Reading a nanobody interface on acyl carrier protein, one change at a time

The target is acyl carrier protein from Azohydromonas lata, possibly a single domain of it, and the binder is a nanobody of 122 residues.

Target sequence: MSSAGMQSCGHNEDGVEAGVEEIFREVLMAPALTLEPQMVTGDHERWDSMANVEILLACEARWGIEFRFAEIDAIRSVGDLVRAIRMARSRR
Starting nanobody sequence: QVQLQESGGGSVQPGGSLTLSCAASGYTENIVVMGWFRQAPGKENEGVAAIVPLFGVTTYADSVKGRFTISRDNAKDTVYLRMNSLKPEDTAIYYCASKETLNLFGDDYDYWGQGTQVTVSS

Here is the predicted structure of the unmutated complex.
């Protein structure tokens, strides 16, 4: 979650947060969506189980990563997804 | 390594039903997708059905929609293919497969069973 004091760097320099937001906007057909780290499945009407699969697939394609079952199982929120992407990138 | 063992194949008349089982063993904690494929004589493998057990998401080939159902036991290591309204063109060797990535649309499965024969004839 960004704060008012982060004007020089609004997100992590690796581009993951911005990329995830782009993926959510596309998959949920919500071009004006602004993601917050605490958001969970169901907070948007199109965000169901199939959307979760599409989002994860898009993340894998975007960053050239492969999520493991335990990582997928641990994702409860947008923040968890961002963390999982960073973990998977550091393995590969 | 994951090992997959199919069972439940056999011969039935057109319109009949069969249920196939696929039991996974070994390092099954990494399985993300399980699927069924089939190969009829002289044809290439074709995907029949797949499931992402964690999300309960399923997909089917158009040729089997409404007739076949993929499901899993509450135990995450076994999947089933319930086949209803069987036709002669469903005759094939059916293979269970699993993969450790989420790509539902690819044929790049990591592990394959040895297959079970399904024959539909009068």

All structures and binding outcomes in these notes are computed predictions; nothing here has been measured.

p.Asn103Asp is predicted to be unfavorable for binding. Residue 103 of the binder sits in CDR3, and the change swaps a neutral amide for a negatively charged carboxylate of similar size. Neither the starting design nor this one gives a binding arrangement the model trusts, so no contact can explain the drop. The starting design remains the incumbent.

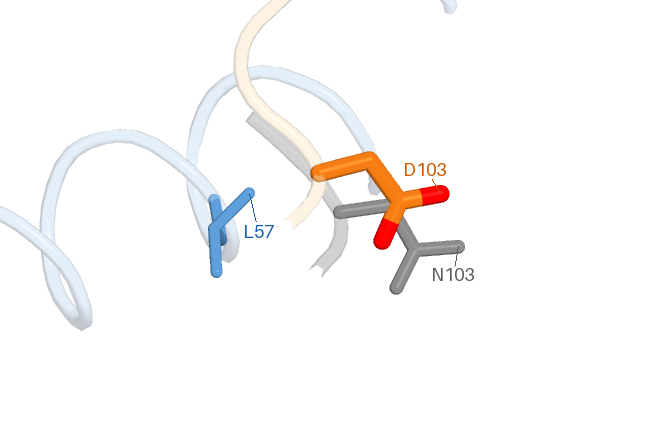
Close-up of p.Asn103Asp with the target's Leu57; the old side chain is gray, the new one orange and the target's residue blue. Each close-up shows one of several predicted models, with close polar atoms joined by dashes; the text counts only contacts that most of the models share.

p.Glu29Gly: binding is predicted to deteriorate versus the incumbent. Residue 29 lies in CDR1 of the binder, and the change removes the whole acidic side chain, leaving a more flexible glycine. Again there is no reliable arrangement before or after, so the cause stays open. The starting design is kept.

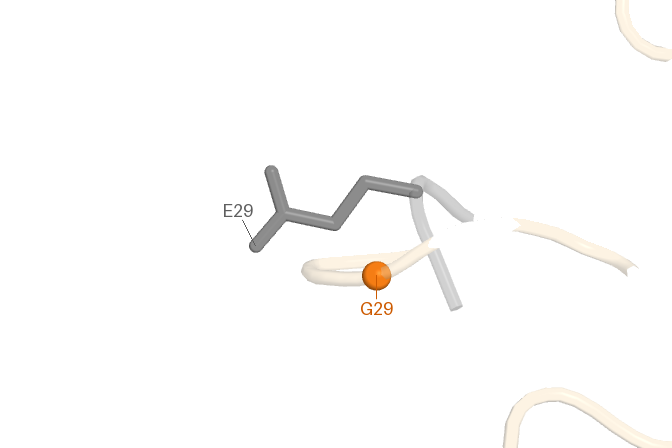
Close-up of p.Glu29Gly, with the old binder laid onto the new pose; no target residue is close enough to be drawn.

The complex formed by the target and the binder bearing p.Phe55Ser is predicted to be looser than with the incumbent. Residue 55 is in CDR2. Serine is small and polar where phenylalanine is large and aromatic, so the likely cost is lost greasy surface, though without a dependable pose this is only an inference. The change is not carried forward.

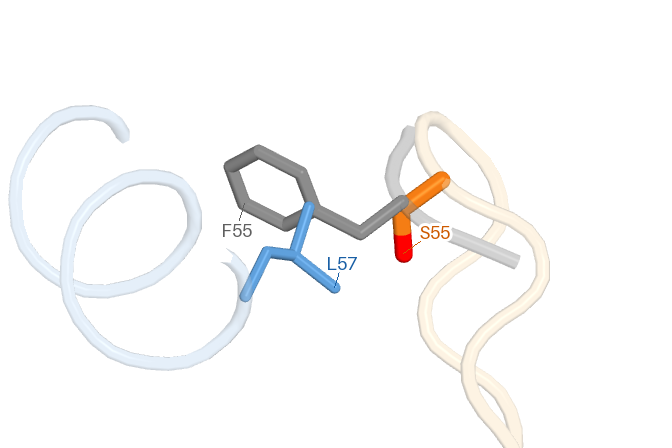
Close-up of p.Phe55Ser, with the old binder laid onto the new pose and the target's Leu57 drawn.

p.Leu102Ile is predicted to be unfavorable for binding. This CDR3 change keeps the side chain's size and greasiness and alters only its branching. Shape may therefore matter here, but the model places neither version with confidence, and no contacts are available to test the idea. The starting design stays in place.

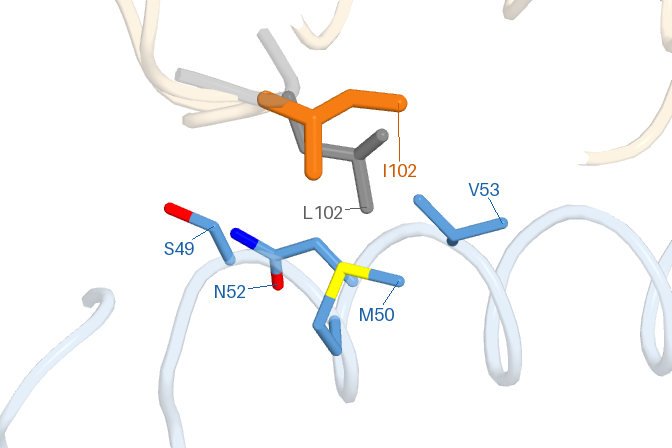
Close-up of p.Leu102Ile, with the old binder laid onto the new pose and the target's Ser49, Met50, Asn52 and Val53 drawn.

p.Phe55Tyr: binding is predicted to improve over the incumbent. The model now settles on a trusted arrangement. In it, Tyr55 of CDR2 lies against the target's Val53, Leu56 and Ile72 and forms a hydrogen bond to the target's Asn52. Tyrosine keeps the aromatic ring and adds a hydroxyl, which probably suits a greasy patch with a polar residue at hand. This design becomes the incumbent.

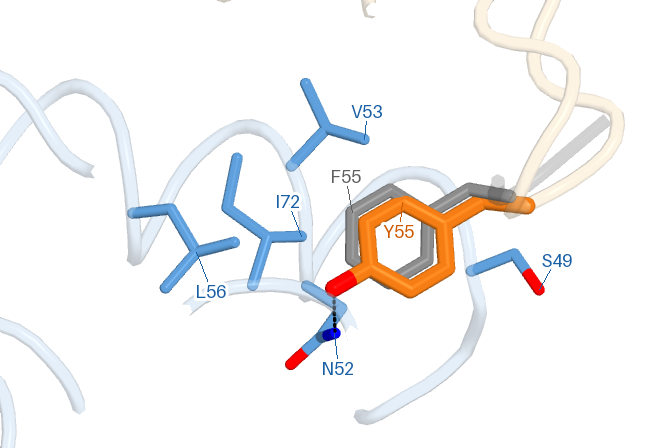
Close-up of p.Phe55Tyr with the target's Ser49, Asn52, Val53, Leu56 and Ile72.

The complex formed by the target and the binder bearing p.Val57Asp is predicted to be much looser than with the incumbent. In the incumbent, Val57 of CDR2 nestles against the target's Ser49, Met50 and Val53. With aspartate there, the trusted arrangement is gone. A likely reason is that a charged group is poorly matched to the greasy side chains of Met50 and Val53. The incumbent keeps Val57.

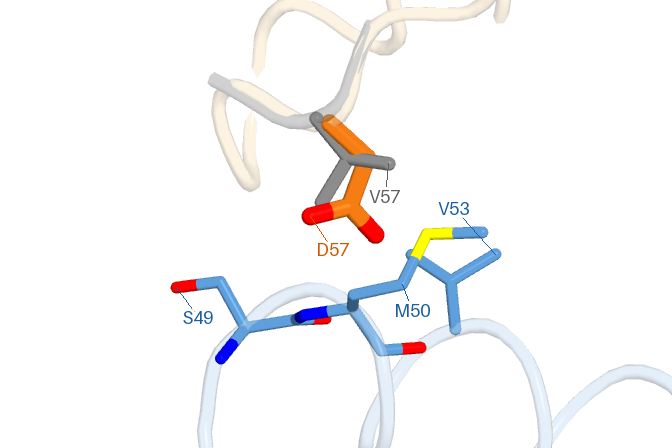
Close-up of p.Val57Asp, with the variant laid onto the earlier design's pose and the target's Ser49, Met50 and Val53 drawn.

p.Leu54Tyr is predicted to be neutral for binding. Leu54, in CDR2, rests against the target's Phe69, Ile72 and Asp73. Tyrosine keeps all three contacts and adds hydrogen bonds to Asp73, including its backbone, and to Arg76. The extra polar contacts bring no predicted gain, perhaps because their benefit is offset by the cost of shedding water. The incumbent retains Leu54.

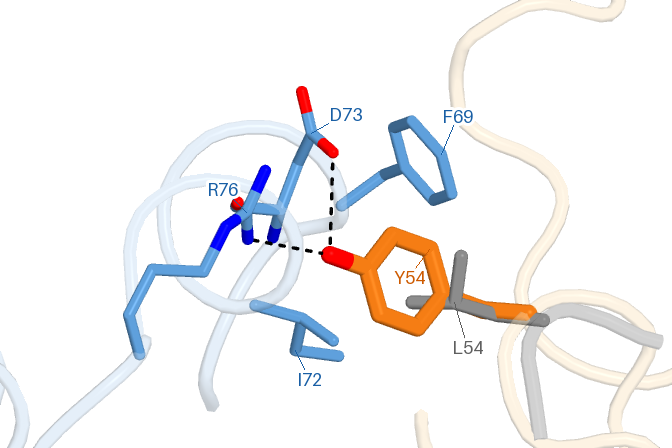
Close-up of p.Leu54Tyr with the target's Phe69, Ile72, Asp73 and Arg76.

p.Val52Leu: binding is predicted to deteriorate sharply versus the incumbent. Val52 belongs to CDR2 but has no lasting contact with the target, so the contacts do not explain the loss. The bulkier leucine might disturb the loop that carries Leu54, Tyr55 and Val57; that is a guess, as the model gives no dependable pose for this design. Val52 stays.

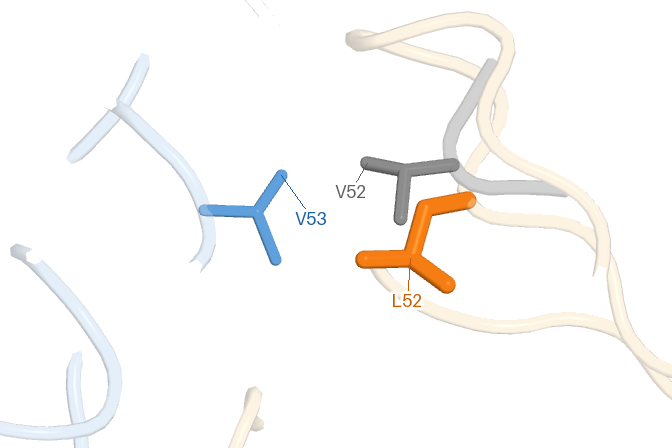
Close-up of p.Val52Leu with the target's Val53.

The complex formed by the target and the binder bearing p.Glu29Ile is predicted to be looser than with the incumbent. In the incumbent, Glu29 of CDR1 makes only a slight contact with the target's Phe69. Isoleucine is greasy and might be expected to like that neighbor, yet the trusted arrangement disappears. Perhaps a polar side chain is better suited to this edge of the interface, where much of it may face water. Glu29 is retained.

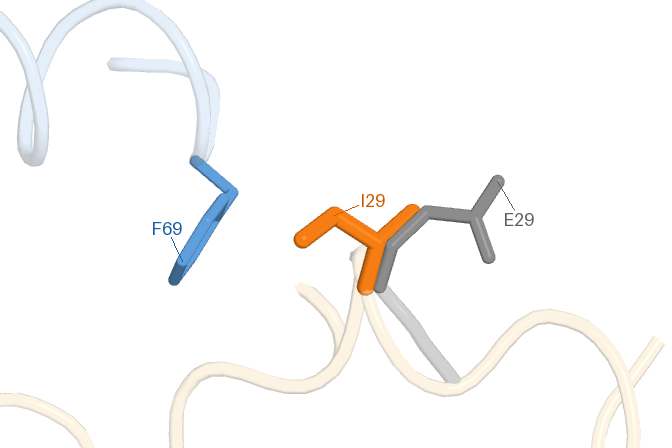
Close-up of p.Glu29Ile, with the variant laid onto the earlier design's pose and the target's Phe69 drawn.

p.Leu102Lys is predicted to be strongly unfavorable for binding. Leu102, in CDR3, sits against the target's Val53, Leu56 and Leu57, an entirely greasy set of partners. Lysine puts a positive charge there, and the model no longer finds a reliable pose. The probable cost is burying that charge among greasy side chains. Leu102 remains in the incumbent.

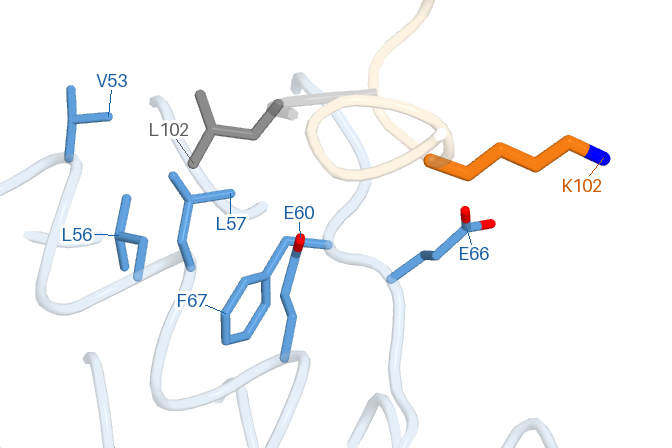
Close-up of p.Leu102Lys, with the variant laid onto the earlier design's pose and the target's Val53, Leu56, Leu57, Glu60, Glu66 and Phe67 drawn.

p.Asn103Asp, now tried on the incumbent with Tyr55: binding is predicted to deteriorate. Asn103 in CDR3 brushes the target's Leu57, and with aspartate the dependable arrangement is lost. A negative charge beside a greasy leucine is a plausible problem. The result agrees in direction with the same change in the starting design. Asn103 stays.

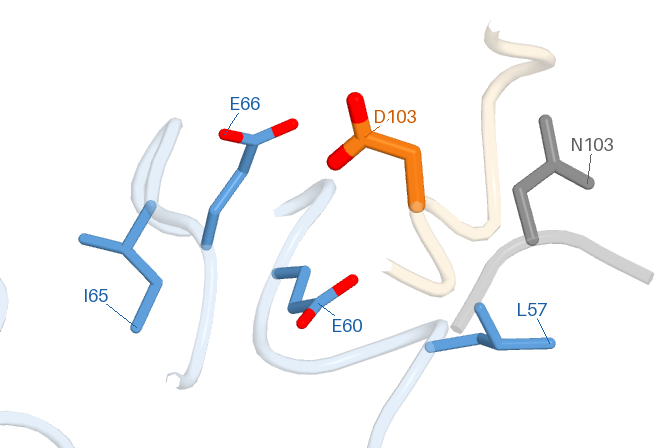
Close-up of p.Asn103Asp, with the variant laid onto the earlier design's pose and the target's Leu57, Glu60, Ile65 and Glu66 drawn.

The complex formed by the target and the binder bearing p.Val32Ile is predicted to be much tighter than with the incumbent. Val32 of CDR1 lies against the target's Phe69 and Ile72, and Ile32 keeps both partners. Elsewhere, the binder's Phe105 now rests on the target's Leu57. Isoleucine is slightly larger and just as greasy, so it probably fills the space beside Phe69 and Ile72 better. This design is the new incumbent, carrying Ile32 and Tyr55.

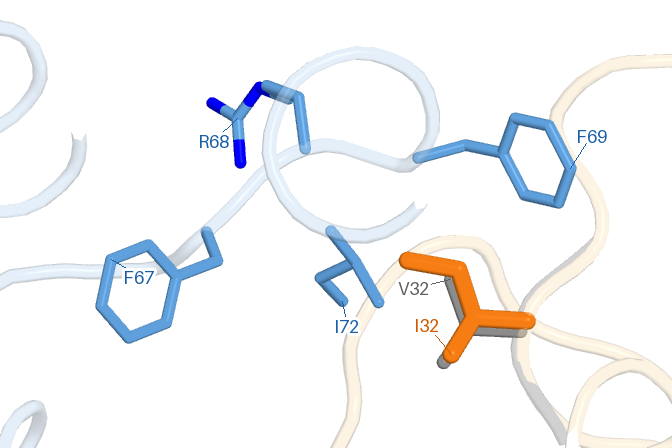
Close-up of p.Val32Ile with the target's Phe67, Arg68, Phe69 and Ile72.

p.Thr101Ile is predicted to be strongly unfavorable for binding. Thr101, in CDR3, makes a light contact with the target's Glu66. Isoleucine replaces the hydroxyl with greasy bulk, and no trusted pose remains. Greasy surface beside a charged glutamate is a likely mismatch. Thr101 is kept.

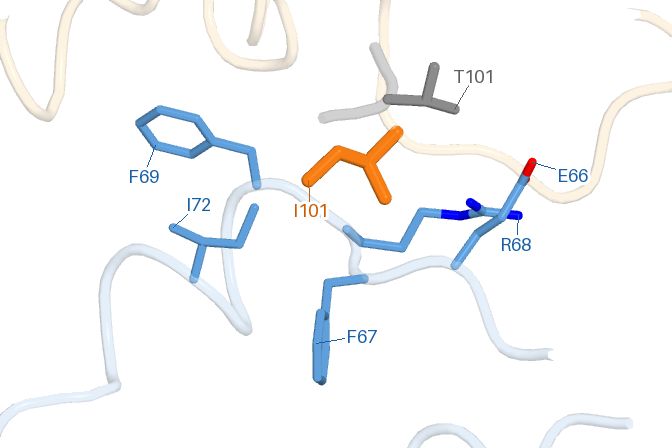
Close-up of p.Thr101Ile, with the variant laid onto the earlier design's pose and the target's Glu66, Phe67, Arg68, Phe69 and Ile72 drawn.

p.Val57Arg: binding is predicted to deteriorate sharply versus the incumbent. Val57 still sits against the target's Ser49, Met50 and Val53, and arginine there costs the model its reliable arrangement. Aspartate has already failed at this position, so the sign of the charge seems not to be the issue; charge itself probably fits this site badly. Val57 remains.

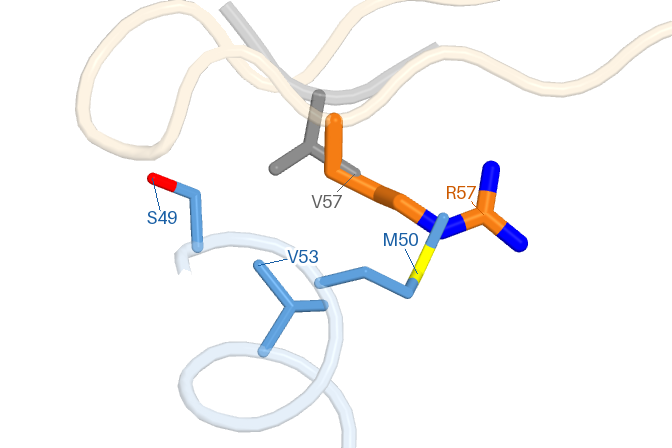
Close-up of p.Val57Arg, with the variant laid onto the earlier design's pose and the target's Ser49, Met50 and Val53 drawn.

The complex formed by the target and the binder bearing p.Leu104Tyr is predicted to be much looser than with the incumbent. Leu104 of CDR3 only grazes the target's Val53 and Leu57. Tyrosine is larger and carries a hydroxyl, and the trusted pose vanishes. The added bulk may simply not fit. Leu104 stays.

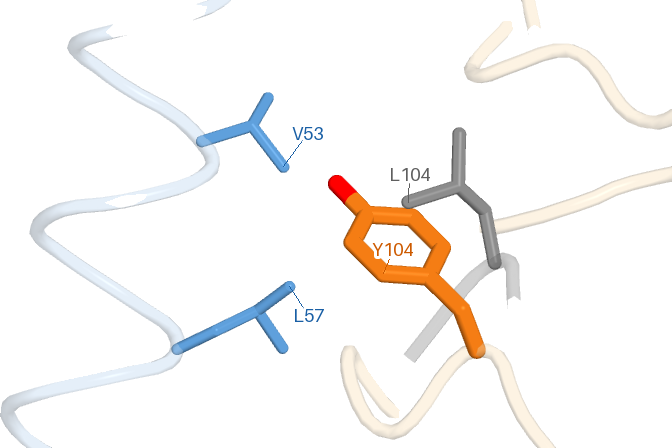
Close-up of p.Leu104Tyr, with the variant laid onto the earlier design's pose and the target's Val53 and Leu57 drawn.

p.Gly106Ser is predicted to be favorable for binding. Residue 106, in CDR3, has no lasting contact with the target as glycine or as serine. What changes is nearby: the binder's Asn103 now rests against the target's Leu57. Serine is less flexible than glycine, so it may steady the loop, though the contacts cannot prove this. The incumbent now carries Ile32, Tyr55 and Ser106.

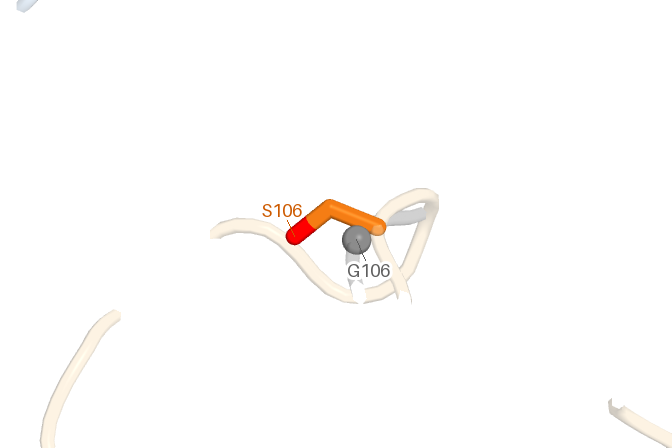
Close-up of p.Gly106Ser; no target residue is close enough to be drawn.

p.Phe105Leu: binding is predicted to deteriorate sharply versus the incumbent. Phe105 in CDR3 covers the target's Leu57, while Leu105 has no steady contact with the target. Two other contacts go as well: Ile32 with Ile72, and Asn103 with Leu57. Leucine is smaller and lacks the aromatic ring, so it probably cannot cover the same surface. Phe105 is retained.

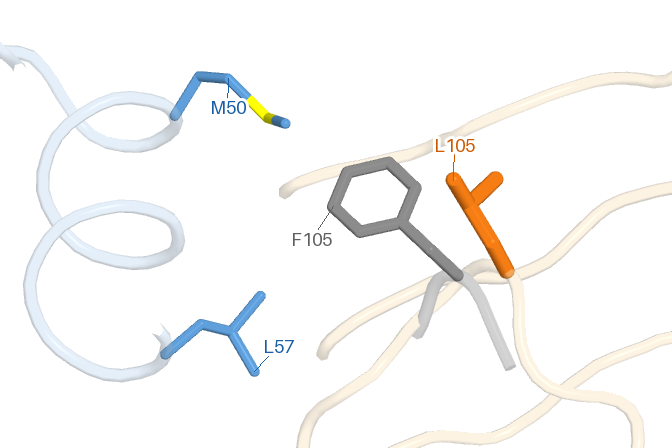
Close-up of p.Phe105Leu with the target's Met50 and Leu57.

The complex formed by the target and the binder bearing p.Leu102Arg is predicted to be much looser than with the incumbent. Leu102 now lies against the target's Leu56, Leu57 and Ile72. Arginine, like lysine before it, brings a positive charge into greasy surroundings, and the dependable pose is lost. Leu102 stays.

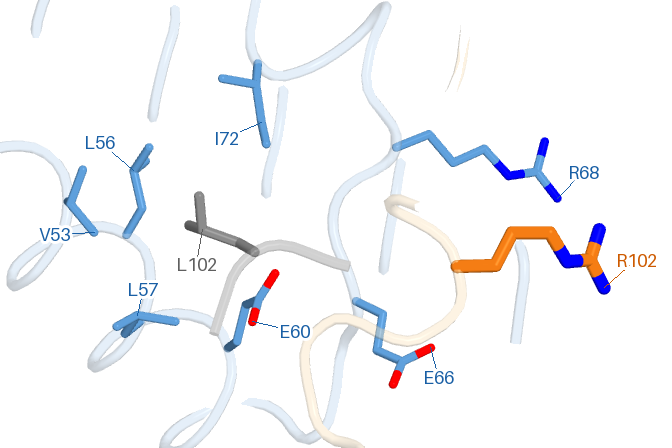
Close-up of p.Leu102Arg, with the variant laid onto the earlier design's pose and the target's Val53, Leu56, Leu57, Glu60, Glu66, Arg68 and Ile72 drawn.

p.Tyr55Phe is predicted to be strongly unfavorable for binding. Tyr55 sits against the target's Val53, Leu56 and Ile72, and this change removes only its hydroxyl. The hydrogen bond to Asn52 is no longer among the steady contacts in this incumbent, yet losing the hydroxyl still costs the trusted pose. The greasy contacts alone do not explain that; a polar group probably still helps here. Tyr55 is kept.

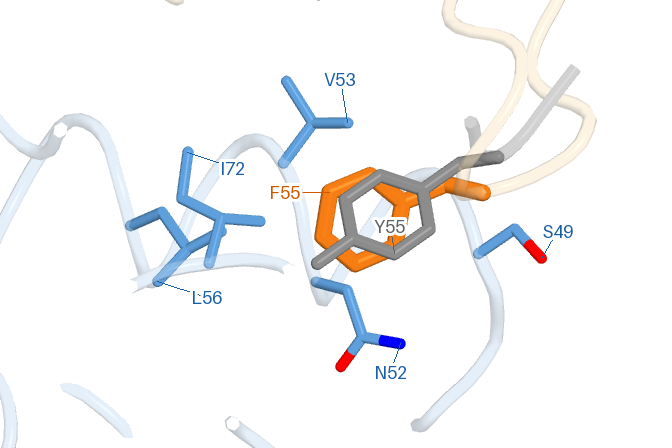
Close-up of p.Tyr55Phe with the target's Ser49, Asn52, Val53, Leu56 and Ile72.

The best design overall is therefore the incumbent with p.Val32Ile/p.Phe55Tyr/p.Gly106Ser, predicted to bind far better than the starting design and modelled with a confident interface.

Final nanobody sequence: QVQLQESGGGSVQPGGSLTLSCAASGYTENIIVMGWFRQAPGKENEGVAAIVPLYGVTTYADSVKGRFTISRDNAKDTVYLRMNSLKPEDTAIYYCASKETLNLFSDDYDYWGQGTQVTVSS

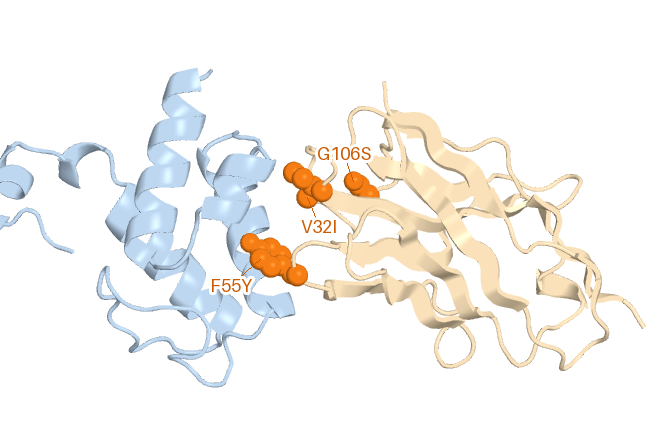
The whole final complex, with the target in pale blue, the binder in pale orange and the side chains that differ from the start shown as orange spheres.

What does this target want from a binder? The predictions favor a greasy surface, built from all three CDRs, against the target's Met50, Val53, Leu56, Leu57, Phe69 and Ile72. At 32, isoleucine is favored over valine. At 55, the ring and the hydroxyl both appear to count, since serine and phenylalanine each fare worse than tyrosine. At 57, a small greasy valine is favored and either charge is strongly disfavored. At 102, leucine is favored: lysine and arginine are much worse, and isoleucine is also worse, though it was tried only in the starting design. At 105, the larger aromatic phenylalanine is favored over leucine.

Other positions need a lighter touch. Position 54 accepts leucine or tyrosine equally, so extra hydrogen bonds are no guarantee of a gain. At 103, neutral asparagine is favored over aspartate in both backgrounds. At 29, glutamate is favored over glycine and isoleucine. Serine at 106 helps without touching the target, for reasons that remain uncertain. Val52, Thr101 and Leu104 are best left alone on present evidence, although each was tested with only one replacement. Above all, the predictions advise against placing charge in the greasy center, and against assuming that a residue with little contact is free to change.